# Shaping a minibinder against an L7Ae-family protein

The starting design is a helical minibinder of 86 residues that rests its third and fourth helices against the target, a ribosomal protein L7Ae/L30e/S12e/Gadd45 domain-containing protein from Eubacteriales. Every structure and binding outcome described here is predicted by computation, not measured.

Target sequence: MKNPKIDAYIGFAARSRNCLGGFTGVEGAIKSKKAKLVIGDVLLKENTREKLQRMCQMHGVPIIYLEEPGSAAGKHNNLCLAILDHGLAQAIRKAYEAQGVKHDGKDR

Starting binder: SIVLSKAEIWRLIEEGDRLLQDPDMDSEKTKAMLRRIKDALLASPDIPSSLKPTIARYFDDLVDNIDTLSDDDKDFFMAFADLILN

Here is the predicted structure of the unmutated complex.
Amino acid sequence: MKNPKIDAYIGFAARSRNCLGGFTGVEGAIKSKKAKLVIGDVLLKENTREKLQRMCQMHGVPIIYLEEPGSAAGKHNNLCLAILDHGLAQAIRKAYEAQGVKHDGKDR
Amino acid sequence: SIVLSKAEIWRLIEEGDRLLQDPDMDSEKTKAMLRRIKDALLASPDIPSSLKPTIARYFDDLVDNIDTLSDDDKDFFMAFADLILN
């Protein structure tokens, strides 16, 4: 289930020049330490998802997965995003973890 | 400098939204209101200091691009306001 608050934070990031889309841009932001949070589409193919996860782990960058994050950023067809602002990244992570606890932890 | 309450800022935001949504938008009047809302948010103790540079950038880009905003950008303004004030 999509969380409208997370989508609004992503839209805000995009409209304040705090969001990069696409694998090449996201990879560059991770390696240059500009990425504060990476968001992958749940539809990422397994090999791409694994590569993205390893890059995030190596560089200490948190990663989460959402449905259609590119659409929330106005970046249709992009399957991954980098959030460049720490405050926005923190807000998105907090909302994601709260949603995950309500849905995944209780149902499983 | 004057510090507005959340309710007072919300009223300014509602006026900003009305101006943005006008099919015959008055660009200069809308920019002036957006600058007033920006200043109120930056002065507010109810807004986390960590978000203030990003809020400023959002408003500066709205003002700079006022005549080329998409319908989606205009509609997002209330989503932004709801996000930061509620």
């Amino acid at each position: 289930m999509k969380n409208p608050k997370i989508d609004a934070y992503i839209g805000f990031a995009a409209r304040s020049r705090n969001c990069l889309g696409g694998f090449t841009g996201v990879e560059g932001a991770i390696k240059s330490k500009k990425a504060k949070l990476v968001i992958g589409d749940v539809l990422l193919k397994e090999n791409t998802r694994e590569k993205l996860q390893r890059m995030c782990q190596m560089h200490g960058v948190p990663i989460i997965y959402l449905e259609e994050p590119g659409s929330a950023a106005g970046k249709h067809n992009n399957l991954c995003l980098a959030i460049l602002d720490h405050g926005l990244a923190q807000a998105i992570r907090k909302a994601y973890e709260a949603q995950g606890v309500k849905h995944d932890g209780k149902d499983r | 400098s004057i510090v507005l309450s959340k309710a007072e800022i919300w009223r300014l935001i509602e006026e900003g939204d009305r101006l943005l949504q006008d099919p015959d938008m008055d660009s200069e009047k809308t920019k002036a209101m957006l600058r007033r809302i920006k200043d109120a948010l930056l002065a507010s103790p109810d807004i986390p200091s960590s978000l203030k540079p990003t809020i400023a950038r959002y408003f500066d880009d709205l003002v700079d691009n006022i005549d080329t905003l998409s319908d989606d950008d205009k509609d997002f303004f209330m989503a932004f306001a709801d996000l930061i004030l509620n």

The binder's T54, Y58, F76, F80 and L83 gather around the target's F12. Toward one end of that target helix, binder L83 also meets K5, A8 and Y9. Toward the other, binder D73 and D61 form salt bridges with target R15 and R17 respectively, while binder R57 hydrogen-bonds to N18 and the backbone of S16. On a second stretch of the target, L88 supports binder L51, and D85 shares a hydrogen bond with binder T54.

## Helix 4 beside the target's first helix

Trial 1, L83->K, ranks far worse than the starting design. The leucine lies against target K5, A8, Y9 and F12, but the lysine variant cannot be placed reliably, so it offers no contacts to compare. A charge is probably unwelcome on this largely nonpolar patch.

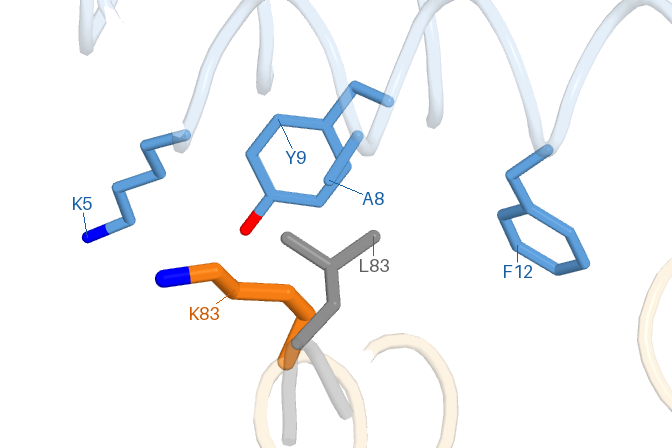
L83->K beside target K5, A8, Y9 and F12, with the old side chain in gray, the new one in orange and target residues in blue. Here and below, any dashes link polar atoms that lie close in one sampled model; the text follows the consensus of the predictions, so the two can differ.

In trial 2, L83->F, predicted affinity falls steeply. Again the prediction settles on no trustworthy arrangement. Phenylalanine is hydrophobic like leucine, which suggests that shape matters here as well. The starting design remains the current lead, the design on which the next swap is made.

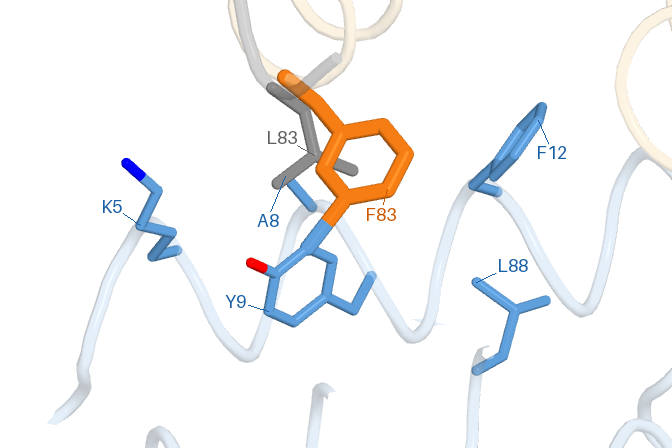
L83->F with target K5, A8, Y9, F12 and L88.

## The target's arginines, and the binder's helix 1

Trial 3, D61->I, ranks better and becomes the current lead. The aspartate's salt bridge to target R17 gives way to an isoleucine nestled against S16 and R17. Binder R57 stops leaning on those residues, and its positive charge is no longer close to that of R17. Meanwhile binder T54 gains contact with target L88, and binder I55 with F12. An exposed salt bridge is often worth little because water competes for both partners, so added packing and reduced repulsion may outweigh its loss.

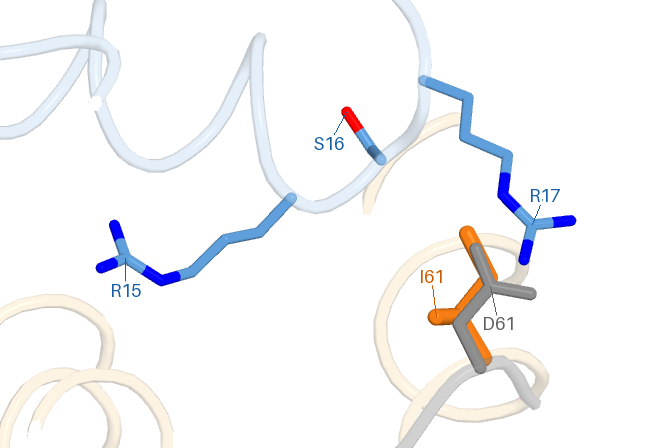
D61->I next to target R15, S16 and R17.

With I13->V in trial 4, the ranking is essentially unchanged. Neither side chain at this helix 1 position makes lasting contact with the target, so removing a methyl group plausibly goes unnoticed at the interface. The current lead keeps I13.

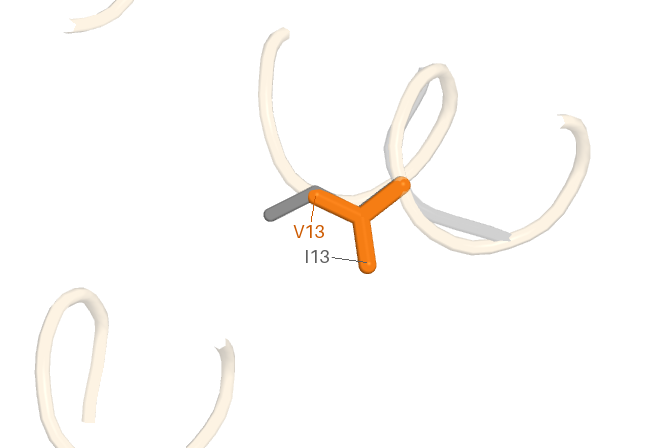
I13->V, with no target residue near enough to be drawn.

Trial 5 makes the swap D73->E, and predicted affinity falls sharply. Aspartate on helix 4 pairs with target R15, whereas glutamate loses that bridge and only grazes R17. Binder Y58 also loses R15, I55 loses F12, and R57 trades its hydrogen bond to the S16 backbone for a salt bridge with target D85. The charge is the same, so the extra methylene seems to spoil the geometry and disturb the wider fit. D73 stays.

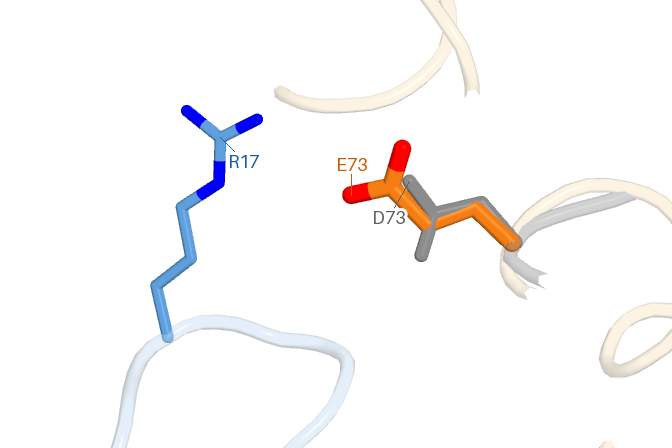
D73->E near target R17, with the old binder laid onto the new pose.

## Helix 3 beside target D85, G87 and L88

Predicted affinity rises in trial 6, P53->S, and the swap is carried forward. The proline has no stable contact with the target, and the serine merely brushes D85, so the contacts explain little. One possibility is that helix 3 sits more comfortably without a proline constraining its backbone at this position.

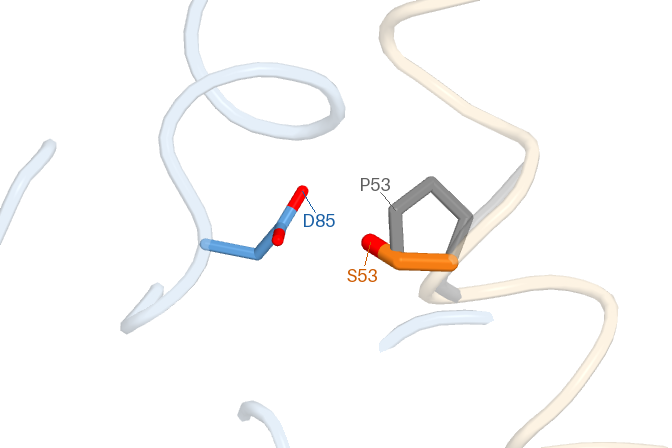
P53->S and target D85.

Trial 7, S50->V, ranks level with the current lead. Serine skims target D85 and G87, while valine settles more firmly against G87. This small contact at the rim apparently adds little, and S50 is retained.

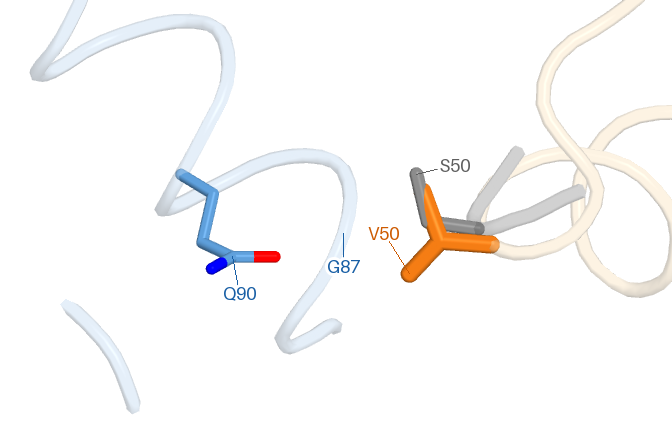
S50->V alongside target G87 and Q90.

Trial 8, L51->V, ranks worse. Leucine reaches target G87 and L88, but the shorter valine holds no contact, and binder I55 loses its contact with F12 too. Lost reach is the likely cause, though valine's weaker preference for helices could contribute. The current lead keeps L51.

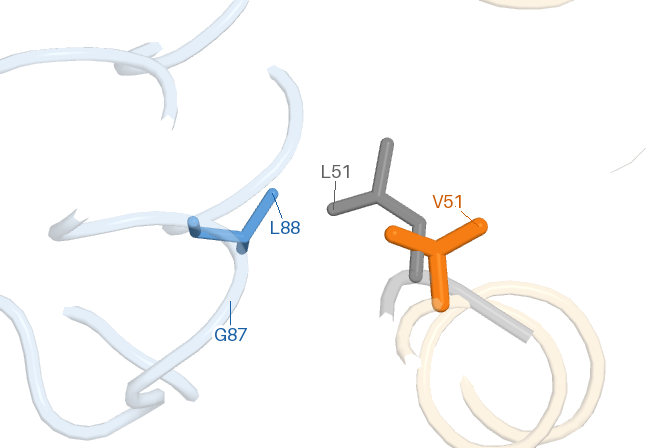
L51->V facing target G87 and L88.

## The nonpolar surface around target Y9 and F12

Trial 9 applies L83->K to the current lead, now carrying I61 and S53, and it ranks far worse. This time there is a pose to inspect. Lysine stays against target K5 and A8 but gives up Y9 and F12, the aromatic residues that leucine touches. Its charged tip is probably a poor substitute for leucine's nonpolar fork.

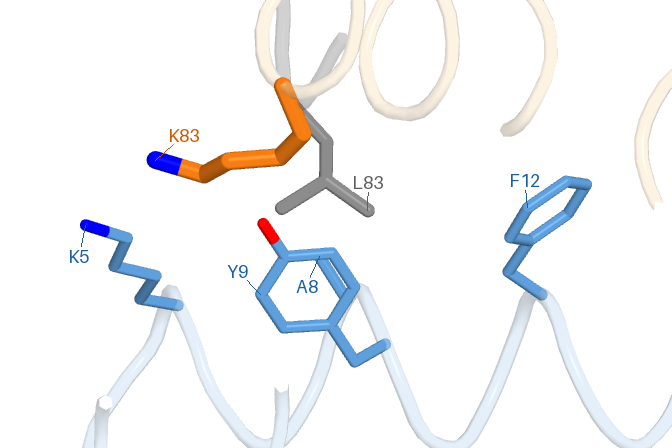
L83->K among target K5, A8, Y9 and F12.

In trial 10, L83->Y brings a large fall in predicted affinity. Tyrosine lies against target P4, K5 and A8, leaving Y9 and F12 behind. The long, rigid side chain appears to be displaced toward the start of the target helix, as though it cannot fit where leucine does.

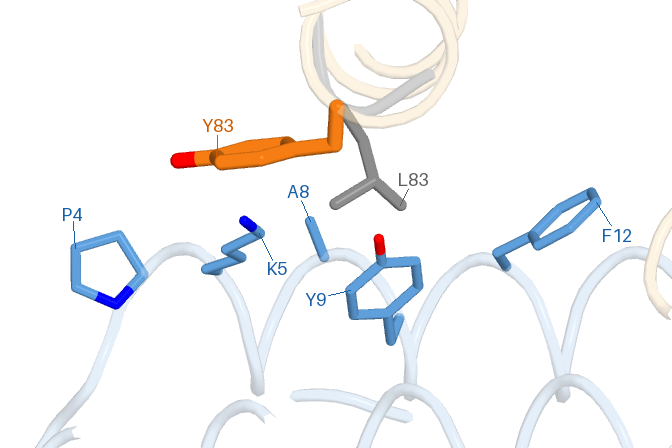
L83->Y with target P4, K5, A8, Y9 and F12.

Trial 11, L51->H, leaves predicted affinity about where it was. Leucine's firm contact with target G87 and L88 becomes a light touch spread over Y9, G87, L88 and A91. Set beside the valine result, this suggests that position 51 needs enough length to reach the target but tolerates some polarity. The swap is not adopted.

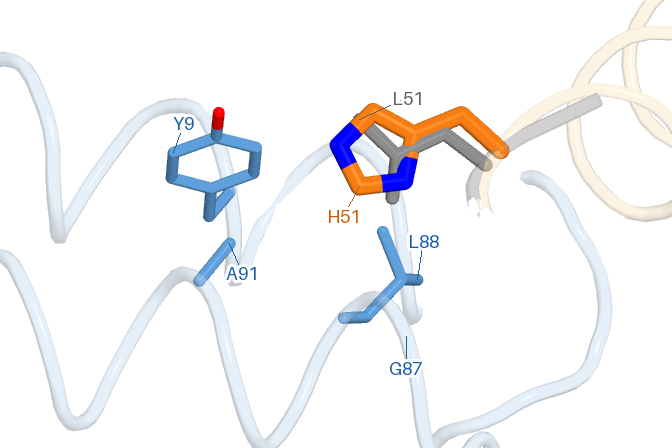
L51->H near target Y9, G87, L88 and A91.

After F76->A in trial 12, the design ranks worse. The phenylalanine ring spans target A8, G11, F12 and R15, of which alanine keeps only R15. Binder F80 picks up G11 and R15, and binder I84 reaches F12, although I55 loses it. These neighbors may partly make up for the missing ring, but F76 stays in the current lead.

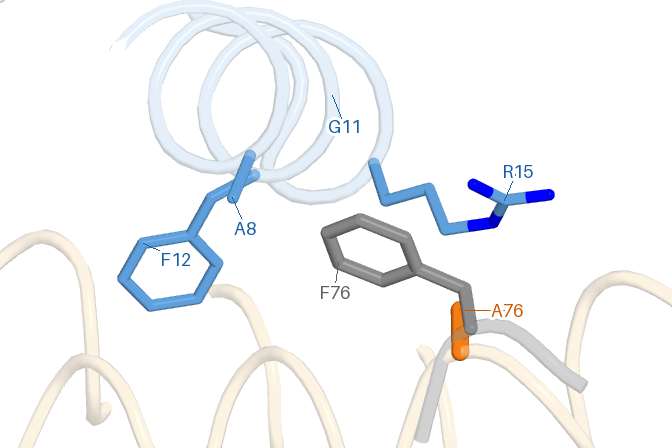
F76->A opposite target A8, G11, F12 and R15.

Trial 13, L83->R, ranks far below the current lead. Arginine still lies along target K5, A8 and Y9, but it loses F12 and brings its positive charge close to that of K5. Repulsion probably compounds a poorer nonpolar fit.

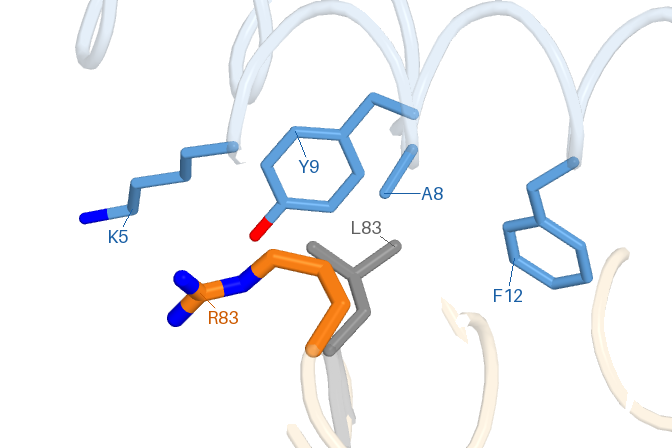
L83->R beside target K5, A8, Y9 and F12.

Trial 14 introduces the opposite charge with L83->E, and predicted affinity falls a long way. Glutamate touches target K5 and A8 without forming a salt bridge, and it loses Y9 and F12. Since both signs of charge fare badly, repulsion from K5 cannot be the whole explanation. The site more likely favors an uncharged, hydrophobic group.

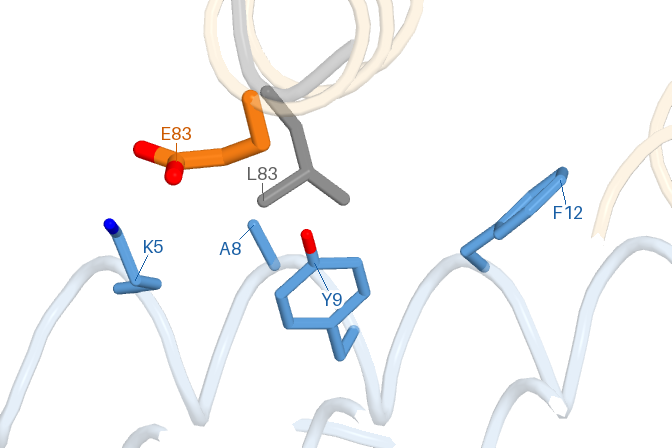
L83->E with target K5, A8, Y9 and F12.

In trial 15, L83->F is made on the current lead and ranks far worse. Phenylalanine keeps the target's Y9 and F12 but loses K5 and A8, the reverse of lysine and glutamate. Touching the aromatic residues is evidently not enough, and leucine's advantage may lie in fitting both sides of the patch.

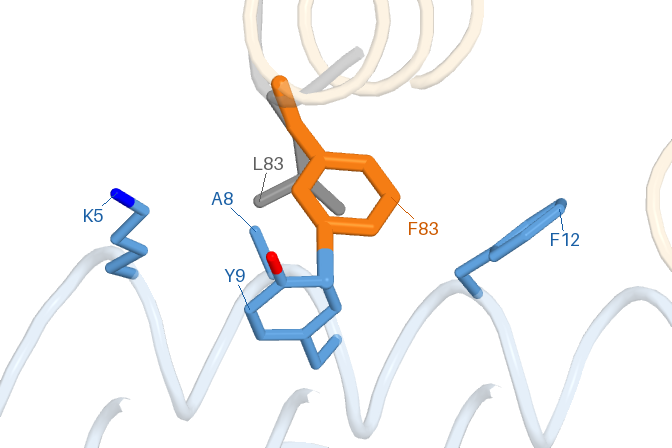
L83->F against target K5, A8, Y9 and F12.

Trial 16, L83->M, ranks worse, though by less than the other swaps at this position. Methionine preserves contact with target A8, Y9 and F12, and a hydrogen bond from its backbone replaces the packing against K5. As a flexible nonpolar chain of similar size, it is the closest mimic of leucine tried, but it lacks the branch that may make the fit snug. L83 remains.

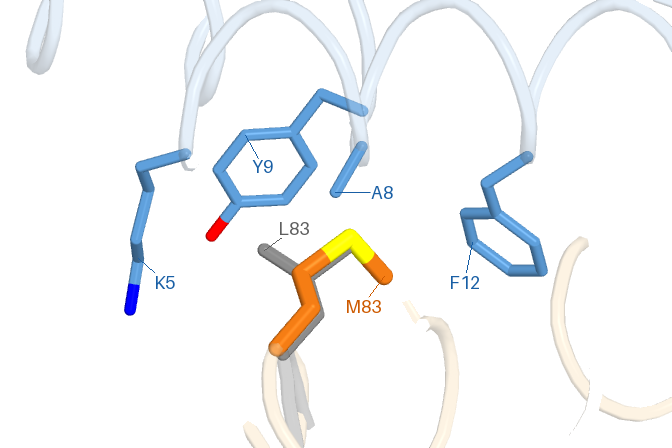
L83->M amid target K5, A8, Y9 and F12.

With F80->Y in trial 17, predicted affinity falls heavily. Either ring rests on target F12, and the visible loss is binder F76's contact with A8, which hardly accounts for so large a fall. The added hydroxyl may crowd the interface or be buried without a hydrogen-bond partner. The current lead keeps F80.

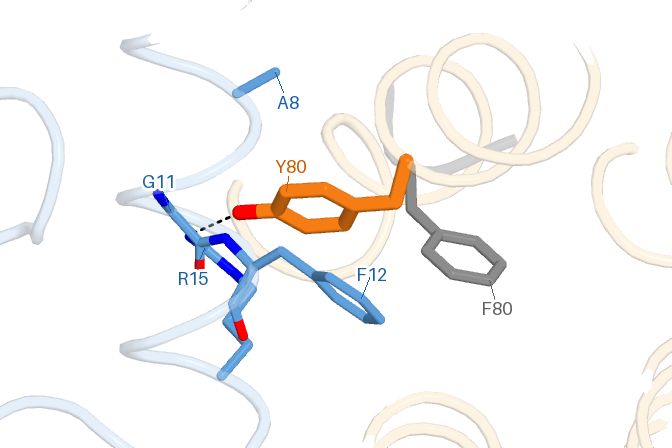
F80->Y with target A8, G11, F12 and R15.

## Helix 3 between target D85 and F12

Trial 18, S53->A, makes no appreciable difference to the ranking. Alanine gives up serine's faint contact with target D85 at no evident cost. This supports the idea that the gain in trial 6 comes from removing proline rather than adding a hydroxyl. S53 is kept.

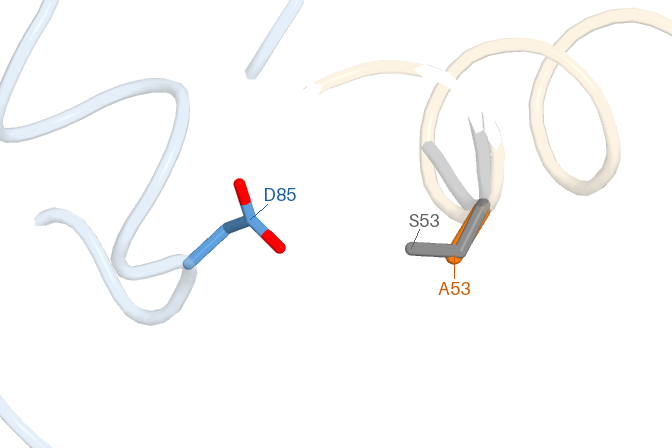
S53->A near target D85.

Trial 19, T54->P, ranks better and becomes the current lead. Threonine touches target F12 and L88 and hydrogen-bonds to D85. Proline forfeits that bond but presses its ring against all of these residues, and binder I84 gains contact with F12. A compact nonpolar ring may suit this spot better than a hydroxyl does. Proline is thus favored right next to a position where its removal helps, perhaps because only here does its ring rest on the target.

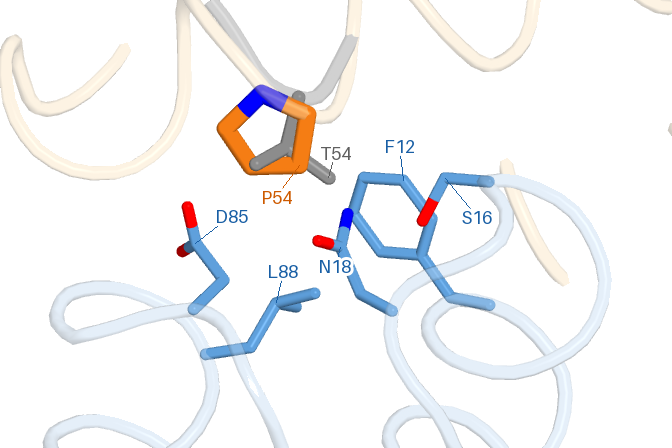
T54->P surrounded by target F12, S16, N18, D85 and L88.

## The interface as a whole

The best design carries D61->I + P53->S + T54->P. It ranks far better than the starting design, and its interface is predicted with confidence.

Final binder: SIVLSKAEIWRLIEEGDRLLQDPDMDSEKTKAMLRRIKDALLASPDIPSSLKSPIARYFDILVDNIDTLSDDDKDFFMAFADLILN

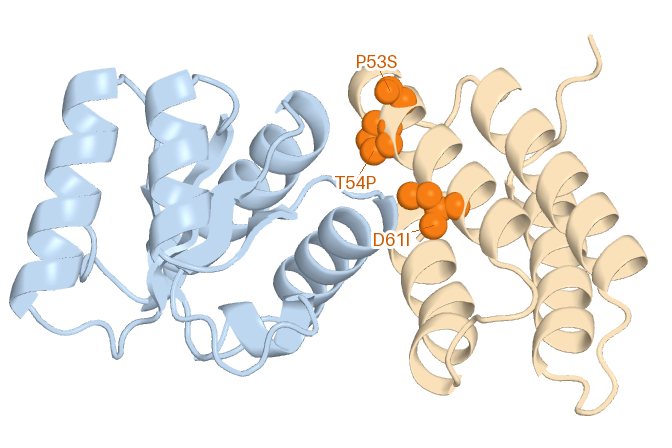
The whole final complex, with the target in pale blue, the binder in pale orange and side chains that differ from the start as orange spheres.

The predictions favor a binder that surrounds target F12 with hydrophobic side chains, here P54, I55, Y58, F76, F80 and I84. They prefer phenylalanine to alanine at position 76, and strongly prefer it to tyrosine at 80. At position 83, which in the final model lies against target K5, A8 and Y9, they favor leucine: charged and aromatic replacements are very costly, and even methionine falls short.

Around that center, the predictions favor aspartate at binder position 73 to pair with target R15, and isoleucine at 61 against S16 and R17, while binder R57 keeps its hydrogen bond to the S16 backbone. Position 51 does best with a side chain long enough to reach target G87 and L88, whereas positions 13 and 50 tolerate the swaps tried. The choices to avoid here are a short valine at 51, a longer acid at 73, and proline at 53, even though proline is the preferred residue at 54.